# Shaping a minibinder against an EthD domain-containing protein

The starting design is an 85-residue minibinder, modelled with its first strand paired between strands of its target, an EthD domain-containing protein.

Starting binder: EKEYTITIKFPNGEDGSRLTRVRTDNFIFIYYPENDKDRYVFFIITRDGDFYVAYYNKETGELTLEGDDELYDEILDEIREILER

Target: MAARKFDADCYPTRHMPLIQERLGDACLRYEIDKGLACREPGSAPEFVAACHIYSPTLGTFQEAFGPHRAEIFADVANYTDIAPIVQISEIVGG

The predicted pose of the binder on its target:
């Protein structure tokens, strides 16, 4: 099974600055992961990459992201043909 | 105060949906078939910088456009044309 294409050079250098510029204060920080493996050593990862954006409130994020949703997804297509899975979560510990 | 995370994950493997990007004279379309549903989701940018989200049912040919529907017919016509390619 062939790995899906993902531009690991342009995504962190071009896509994330766009997101940060559009989100402003709604983006407290972000992290980008490269998938290495599932639980078993040497196994293929479930995700080739993941991005984590931290926001102070759900409303703040939705207000900042909503108007730019289509622009941001249009830019994602420049770096990958993988459709992302998006989940919003509340941090309940840490 | 609580913090929230937005996680954007890119699945590994052939079974995941693929993004397609199409630029026309009027719009930029980003779309993919939704898993477990009979529809495509379209993200649409107009020349004026306005954004639309639309769902196109693959079996019925029906379009659902979020927000104001001023461009409904034009978007539908172009979606049909894209999918014929």
């Amino acid at each position: 099974m062939a790995a899906r294409k993902f531009d690991a050079d342009c995504y962190p250098t071009r896509h994330m600055p766009l997101i940060q510029e559009r989100l402003g204060d709604a983006c407290l920080r972000y992290e980008i992961d490269k998938g290495l493996a599932c639980r078993e050593p040497g196994s293929a990862p479930e995700f080739v990459a993941a991005c984590h954006i931290y926001s102070p409130t759900l409303g703040t994020f939705q207000e900042a992201f909503g108007p730019h949703r289509a622009e941001i997804f249009a830019d994602v297509a420049n770096y990958t043909d993988i459709a992302p899975i998006v989940q919003i979560s509340e941090i309940v510990g840490g | 105060e609580k913090e929230y995370t937005i996680t954007i994950k890119f699945p590994n493997g052939e079974d995941g949906s693929r993004l397609t990007r199409v630029r026309t004279d009027n719009f930029i379309f980003i779309y993919y078939p939704e898993n477990d549903k009979d529809r495509y989701v379209f993200f649409i940018i107009t020349r004026d910088g306005d954004f639309y989200v639309a769902y196109y049912n693959k079996e019925t040919g029906e379009l659902t456009l979020e927000g104001d529907d001023e461009l409904y017919d034009e978007i539908l016509d172009e979606i049909r044309e894209i999918l014929e390619r």

Binder residues 4 to 10 make backbone hydrogen bonds with target stretches Val48 to Ser55 and Ile85 to Ser89. The following binder loop passes target Arg4 and Asp81, while later strands face the target helix running from Arg69 to Ala77. All structures and binding changes here are computer predictions, with nothing measured at the bench.

Each step alters the parent sequence, meaning the best design so far. Substitutions always refer to the binder.

## Step 1

Q: What does K2R do in the binder's opening loop?

A: Predicted binding holds steady, so Lys2 stays. Arginine preserves the positive charge and the salt bridge with target Glu90.

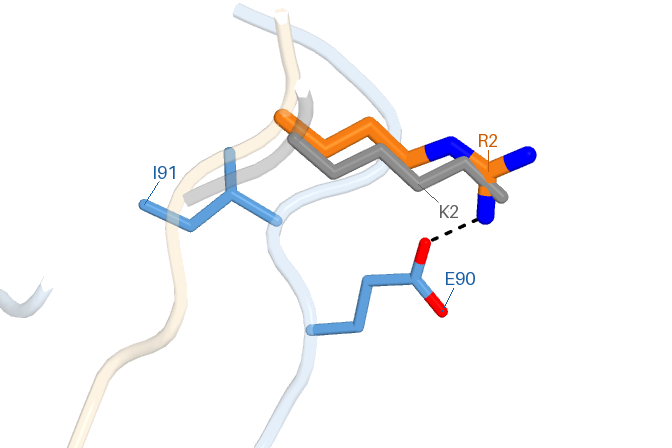
K2R beside target Glu90 and Ile91, with the old side chain gray, the new one orange and target residues blue. Only one of the repeated predictions is pictured each time, with dashes for its possible hydrogen bonds; only those that persist from model to model count as bonds in the text.

## Step 2

Q: How does K2F, an aromatic ring at the same position, compare?

A: It brings a predicted loss and is dropped. Phenylalanine only grazes target Pro56, Glu90 and Ile91. Since lysine and arginine both form a salt bridge with Glu90, the missing charge is a plausible cause.

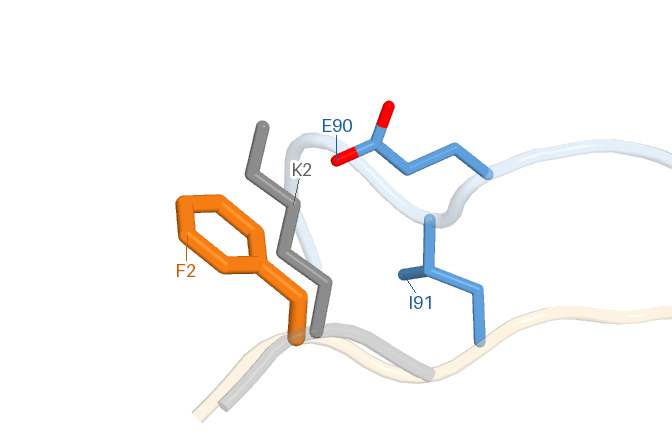
K2F with target Glu90 and Ile91.

## Step 3

Q: What follows from I45W in the fourth strand?

A: The prediction is about level, and Ile45 remains. Isoleucine touches target Ala70, whereas tryptophan reaches Phe73 and Ala74. Some hydrophobic contacts elsewhere disappear, perhaps offsetting the new ones.

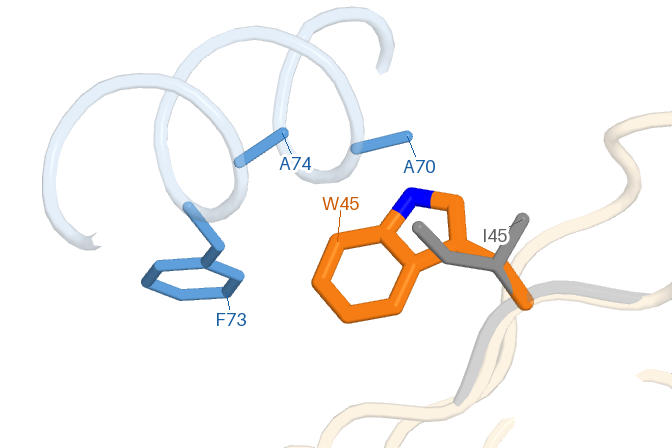
I45W with target Ala70, Phe73 and Ala74, the old binder laid onto the new pose.

## Step 4

Q: What happens with K9W in the first strand?

A: There is no clear predicted change, so it is not kept. Tryptophan retains lysine's contact with target Phe47 and backbone hydrogen bond with Ile85. It also reaches target Ala50, to no evident benefit.

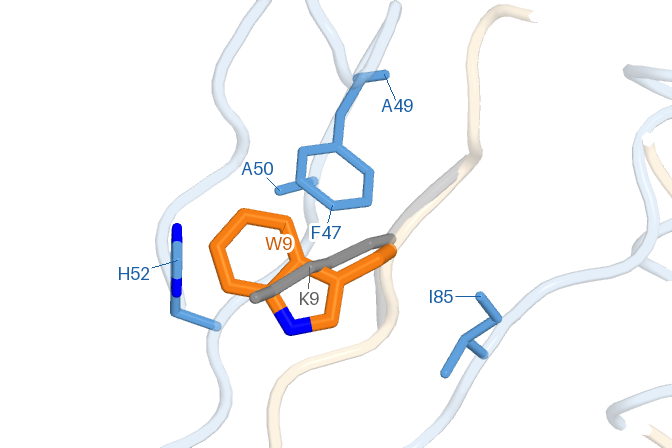
K9W among target Phe47, Ala50, His52 and Ile85.

## Step 5

Q: And reversing that charge with K9D?

A: Predicted binding is again much the same, and the parent sequence stands. Aspartate keeps the links to target Phe47 and Ile85, suggesting that charge matters little here.

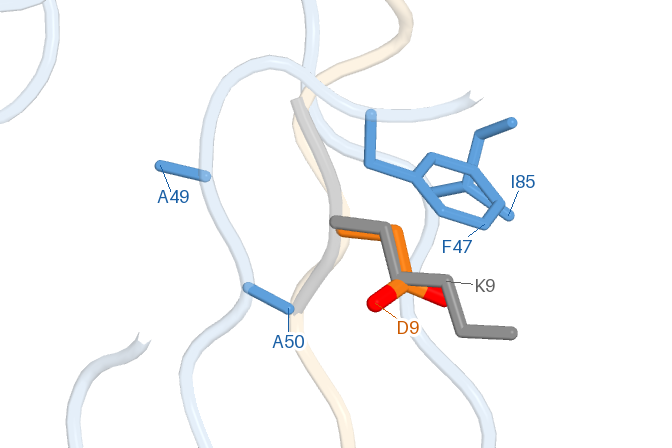
K9D with target Phe47, Ala49, Ala50 and Ile85.

## Step 6

Q: How does the strand respond to K9P?

A: Neither gain nor loss is predicted, and Lys9 stays. Proline lacks a backbone NH and often disrupts strands, yet here it rests against target Phe47 and Ile85. The backbone bond to Ile85 survives, presumably through proline's carbonyl.

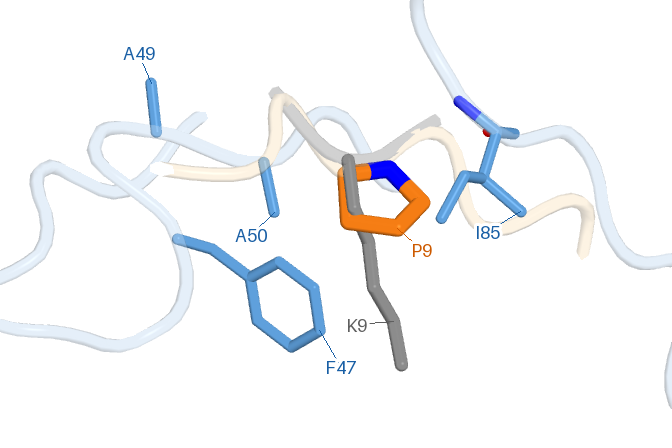
K9P with target Phe47, Ala49, Ala50 and Ile85.

## Step 7

Q: What comes of E3R, a charge reversal in the opening loop?

A: It is predicted to be neutral and is set aside. Glutamate's salt bridge with target Arg29 and contact with Leu28 vanish, leaving the backbone bond to Ile91. The contacts do not explain why this costs so little.

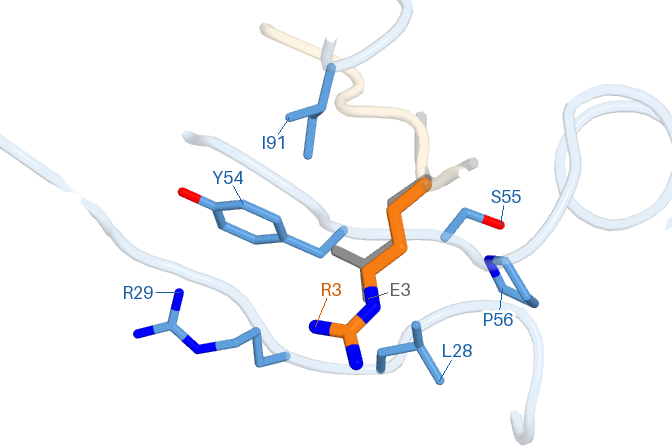
E3R near target Leu28, Arg29 and Ile91.

## Step 8

Q: What about E66R, the same reversal in a later loop?

A: The prediction hardly moves, so Glu66 remains. Its salt bridge with target Arg69 gives way to no lasting contact, suggesting that this pairing is dispensable.

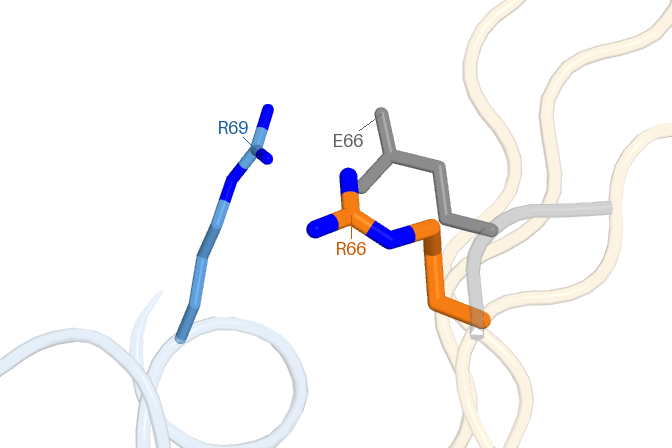
E66R with target Arg69.

## Step 9

Q: What do Y4L, F10L, G16A and I45L do together?

A: They leave predicted binding about unchanged, and none is kept. In the first strand, Leu4 preserves tyrosine's contacts, but Leu10 loses phenylalanine's side-chain contacts with target Tyr11, Ala49, Val76 and Thr80. Binder Leu45 lets go of target Ala70, while loop residue Ala16 gains a backbone hydrogen bond to target Arg4. Opposing effects may cancel, but they cannot be separated here.

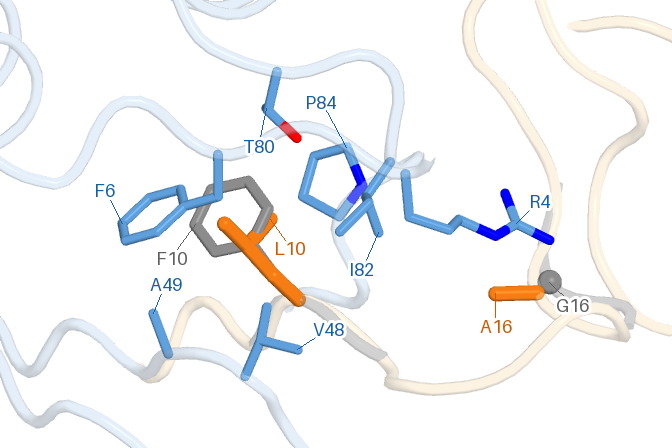
F10L and G16A with target Arg4, Phe6, Ile82 and Pro84.

## Step 10

Q: How does F43W in the fourth strand fare?

A: It gives a predicted gain and enters the parent sequence. Phenylalanine lies against target Arg69, Ala70 and Phe73, whereas tryptophan meets Phe73, Val76 and Pro84. The larger ring probably does better at spanning the hydrophobic surface between the target's helix and the loop carrying Pro84.

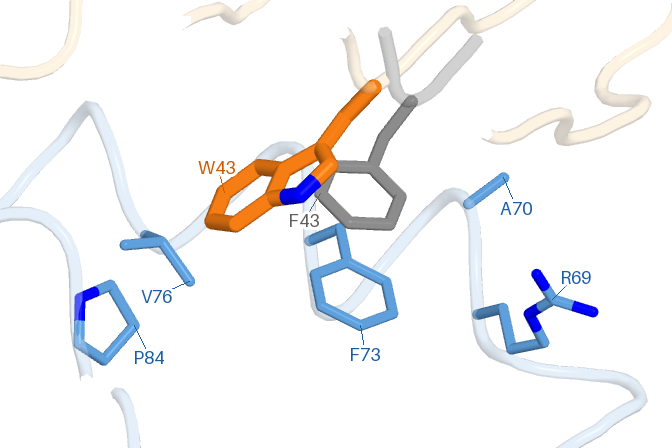
F43W with target Arg69, Ala70, Phe73, Val76 and Pro84.

## Step 11

Q: What is the effect of V53E in the fifth strand?

A: A predicted gain results, and Glu53 is carried forward. Valine only brushes target Arg69, and glutamate makes no persistent contact in this model, so direct contacts do not account for the result. Attraction to the nearby positive arginine is one possibility.

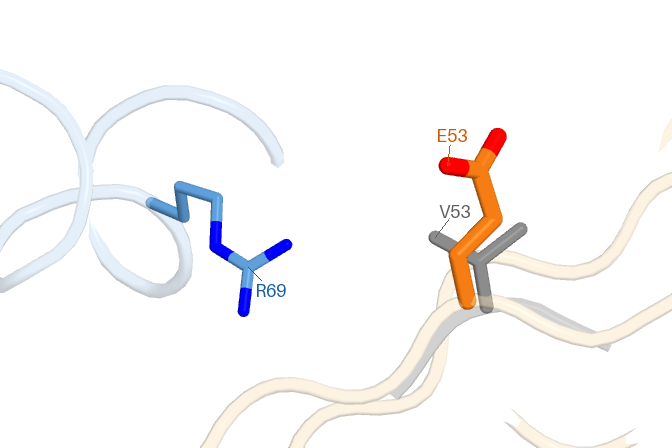
V53E with target Arg69.

## Step 12

Q: What happens when Y4V, I6M, K9Q and G16A are combined?

A: The set yields a predicted gain, and all four join the parent sequence. Val4 stays against target Thr57 and Leu58, trading Glu90 for Ser55 and Ser89. Where binder Ile6 touches target Phe61, flexible Met6 also reaches Phe65, Val86 and Ile88. Binder Gln9 and Ala16 keep their predecessors' contacts, while Lys2 loses its salt bridge. Fuller hydrophobic packing by methionine may contribute, but no substitution is tested alone.

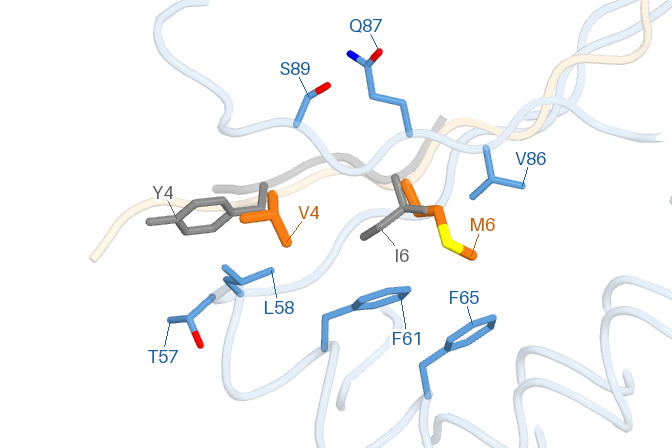
Y4V and I6M with target Thr57, Leu58, Phe61, Phe65, Val86 and Ser89.

## Step 13

Q: What does F51A do in the fifth strand?

A: The predicted loss is large, so Phe51 stays. Alanine still touches target Ala70 and Glu71 but falls short of Ala74, and binder Leu19 and Arg21 also shed contacts. The ring probably covers the helix and helps seat the binder against it.

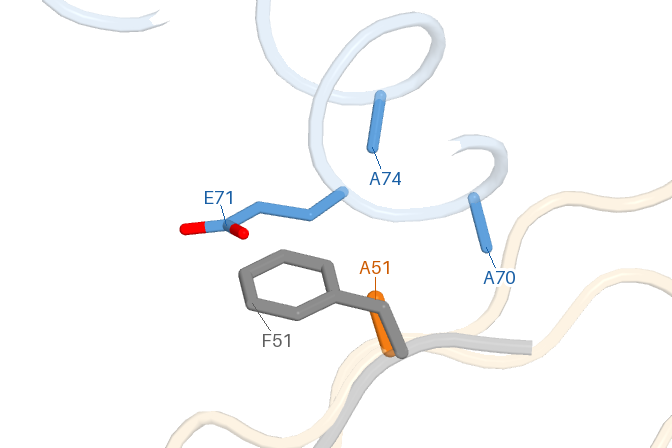
F51A with target Ala70, Glu71 and Ala74.

## Step 14

Q: How do Q9L, N12F, G13Y and E53F fare as a group?

A: They produce a large predicted loss and are discarded. Leu9 adds contact with target Ala50. In the adjoining loop, Phe12 gains packing but loses asparagine's hydrogen bond to the backbone of target Pro45. Tyr13 touches target Met1 and gives up glycine's backbone bond to Arg4. Phe53 removes the salt bridge that Glu53 makes with target Arg69 in the current parent sequence. Lost polar interactions are a likely cause, though no single substitution can be blamed.

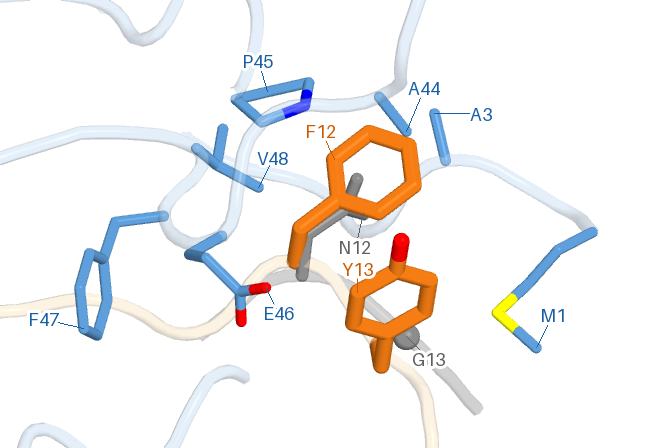
N12F and G13Y with target Met1, Ala44, Pro45, Glu46 and Phe47.

## Step 15

Q: What follows from E3Q in the opening loop?

A: A loss is predicted, and Glu3 is retained. Glutamine keeps contact with target Leu28 and Ile91 and adds Pro56, but forms no salt bridge with Arg29. That is an incomplete explanation, since E3R removes the same bridge from an earlier parent sequence at no clear cost.

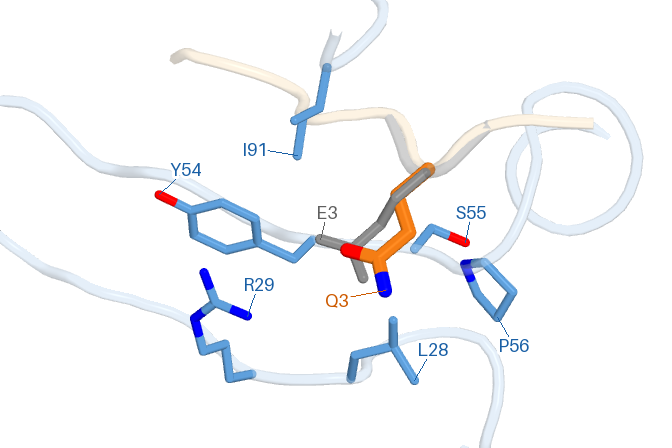
E3Q near target Leu28, Arg29, Pro56 and Ile91.

## Step 16

Q: And E53Q, the same exchange in the fifth strand?

A: This too is a predicted loss, so Glu53 stays. Glutamine is similar in size and still touches target Arg69, but the salt bridge is gone. Together with V53E, this suggests that negative charge is what helps here.

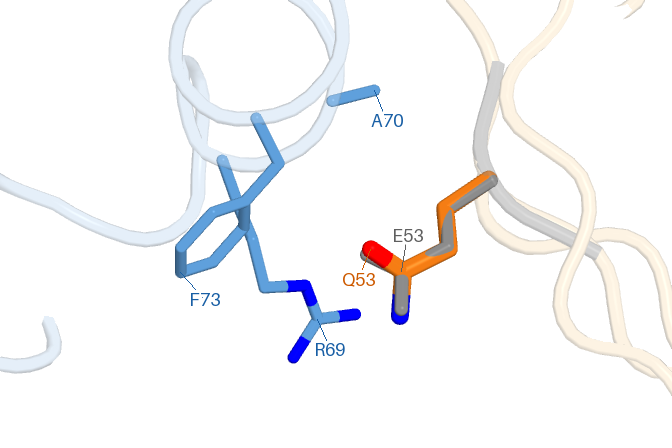
E53Q with target Arg69, Ala70 and Phe73.

## Step 17

Q: What does A16D do in the loop after the first strand?

A: It causes a large predicted loss and is rejected. Binder positions 13 and 16 both lose their backbone hydrogen bonds to target Arg4, which pairs with binder Asp15 instead. Aspartate may disturb a loop shape that glycine and alanine both allow.

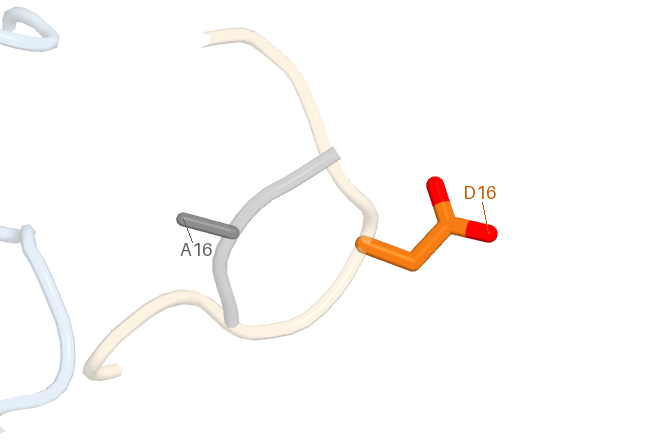
A16D, with the old binder laid onto the new pose and no target residue near enough to draw.

## Step 18

Q: What comes of W43F, I45F, F51Y and Y52E across the fourth and fifth strands?

A: Together they bring a large predicted loss, and the parent sequence stands. Phe43 trades target Ala74 and Pro84 for Ala70, while Phe45 keeps Ala74. Tyr51 loses target Glu71 and Ala74, and Glu52 lacks even tyrosine's glancing contact with Ala70. Undoing F43W and altering Phe51 are reasonable suspects, but their shares are unknown.

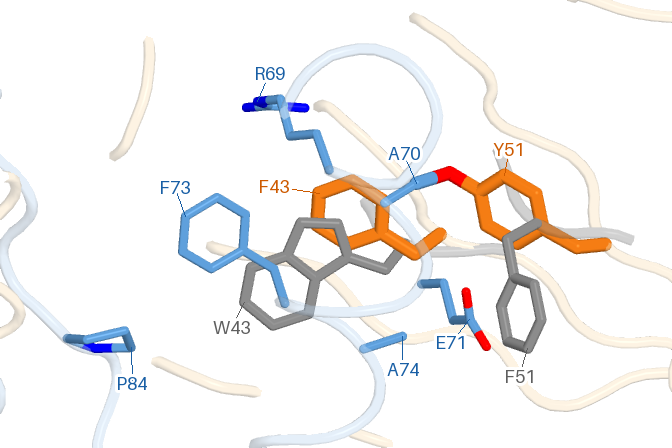
W43F and F51Y with target Ala70, Glu71, Phe73, Ala74 and Pro84.

## The final design

The best design is the one from step 12, carrying Y4V, I6M, K9Q, G16A, F43W and V53E. It shows a large predicted gain over the start, and its interface is modelled with confidence.

Final binder: EKEVTMTIQFPNGEDASRLTRVRTDNFIFIYYPENDKDRYVFWIITRDGDFYEAYYNKETGELTLEGDDELYDEILDEIREILER

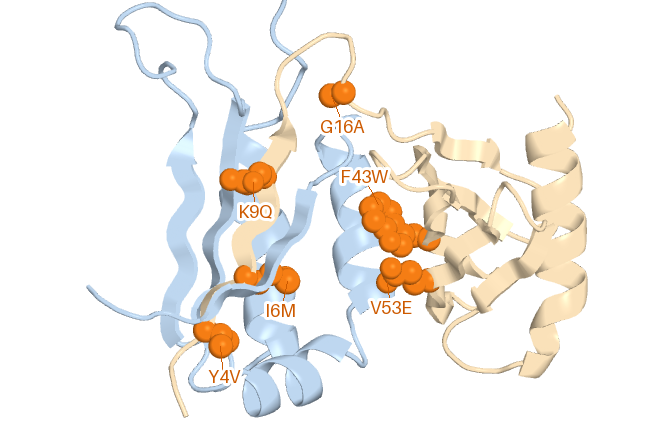
The final complex, with the target pale blue, the binder pale orange and side chains that differ from the start as orange spheres.

## What this target wants from a binder

The predictions favor a first strand held by backbone hydrogen bonds, with hydrophobic side chains at binder positions 4, 6, 8 and 10. Valine at 4 and methionine at 6 are supported only as part of a group. Position 9 accepts very different residues, probably because its backbone does most of the work.

Against the target helix, the models prefer tryptophan at binder position 43, phenylalanine at 51 and negatively charged glutamate at 53, near target Arg69. In the opening loop they favor lysine or arginine over phenylalanine at 2, and glutamate over glutamine at 3. Binder Asn12, Gly13 and a small, uncharged residue at 16 preserve the modelled hydrogen bonds to target Pro45 and Arg4.

The predictions argue against shrinking binder Phe51 to alanine, neutralizing Glu53 or placing aspartate at 16. Less certainly, since the evidence comes from combined substitutions, they also discourage bulky aromatic rings at 12 and 13.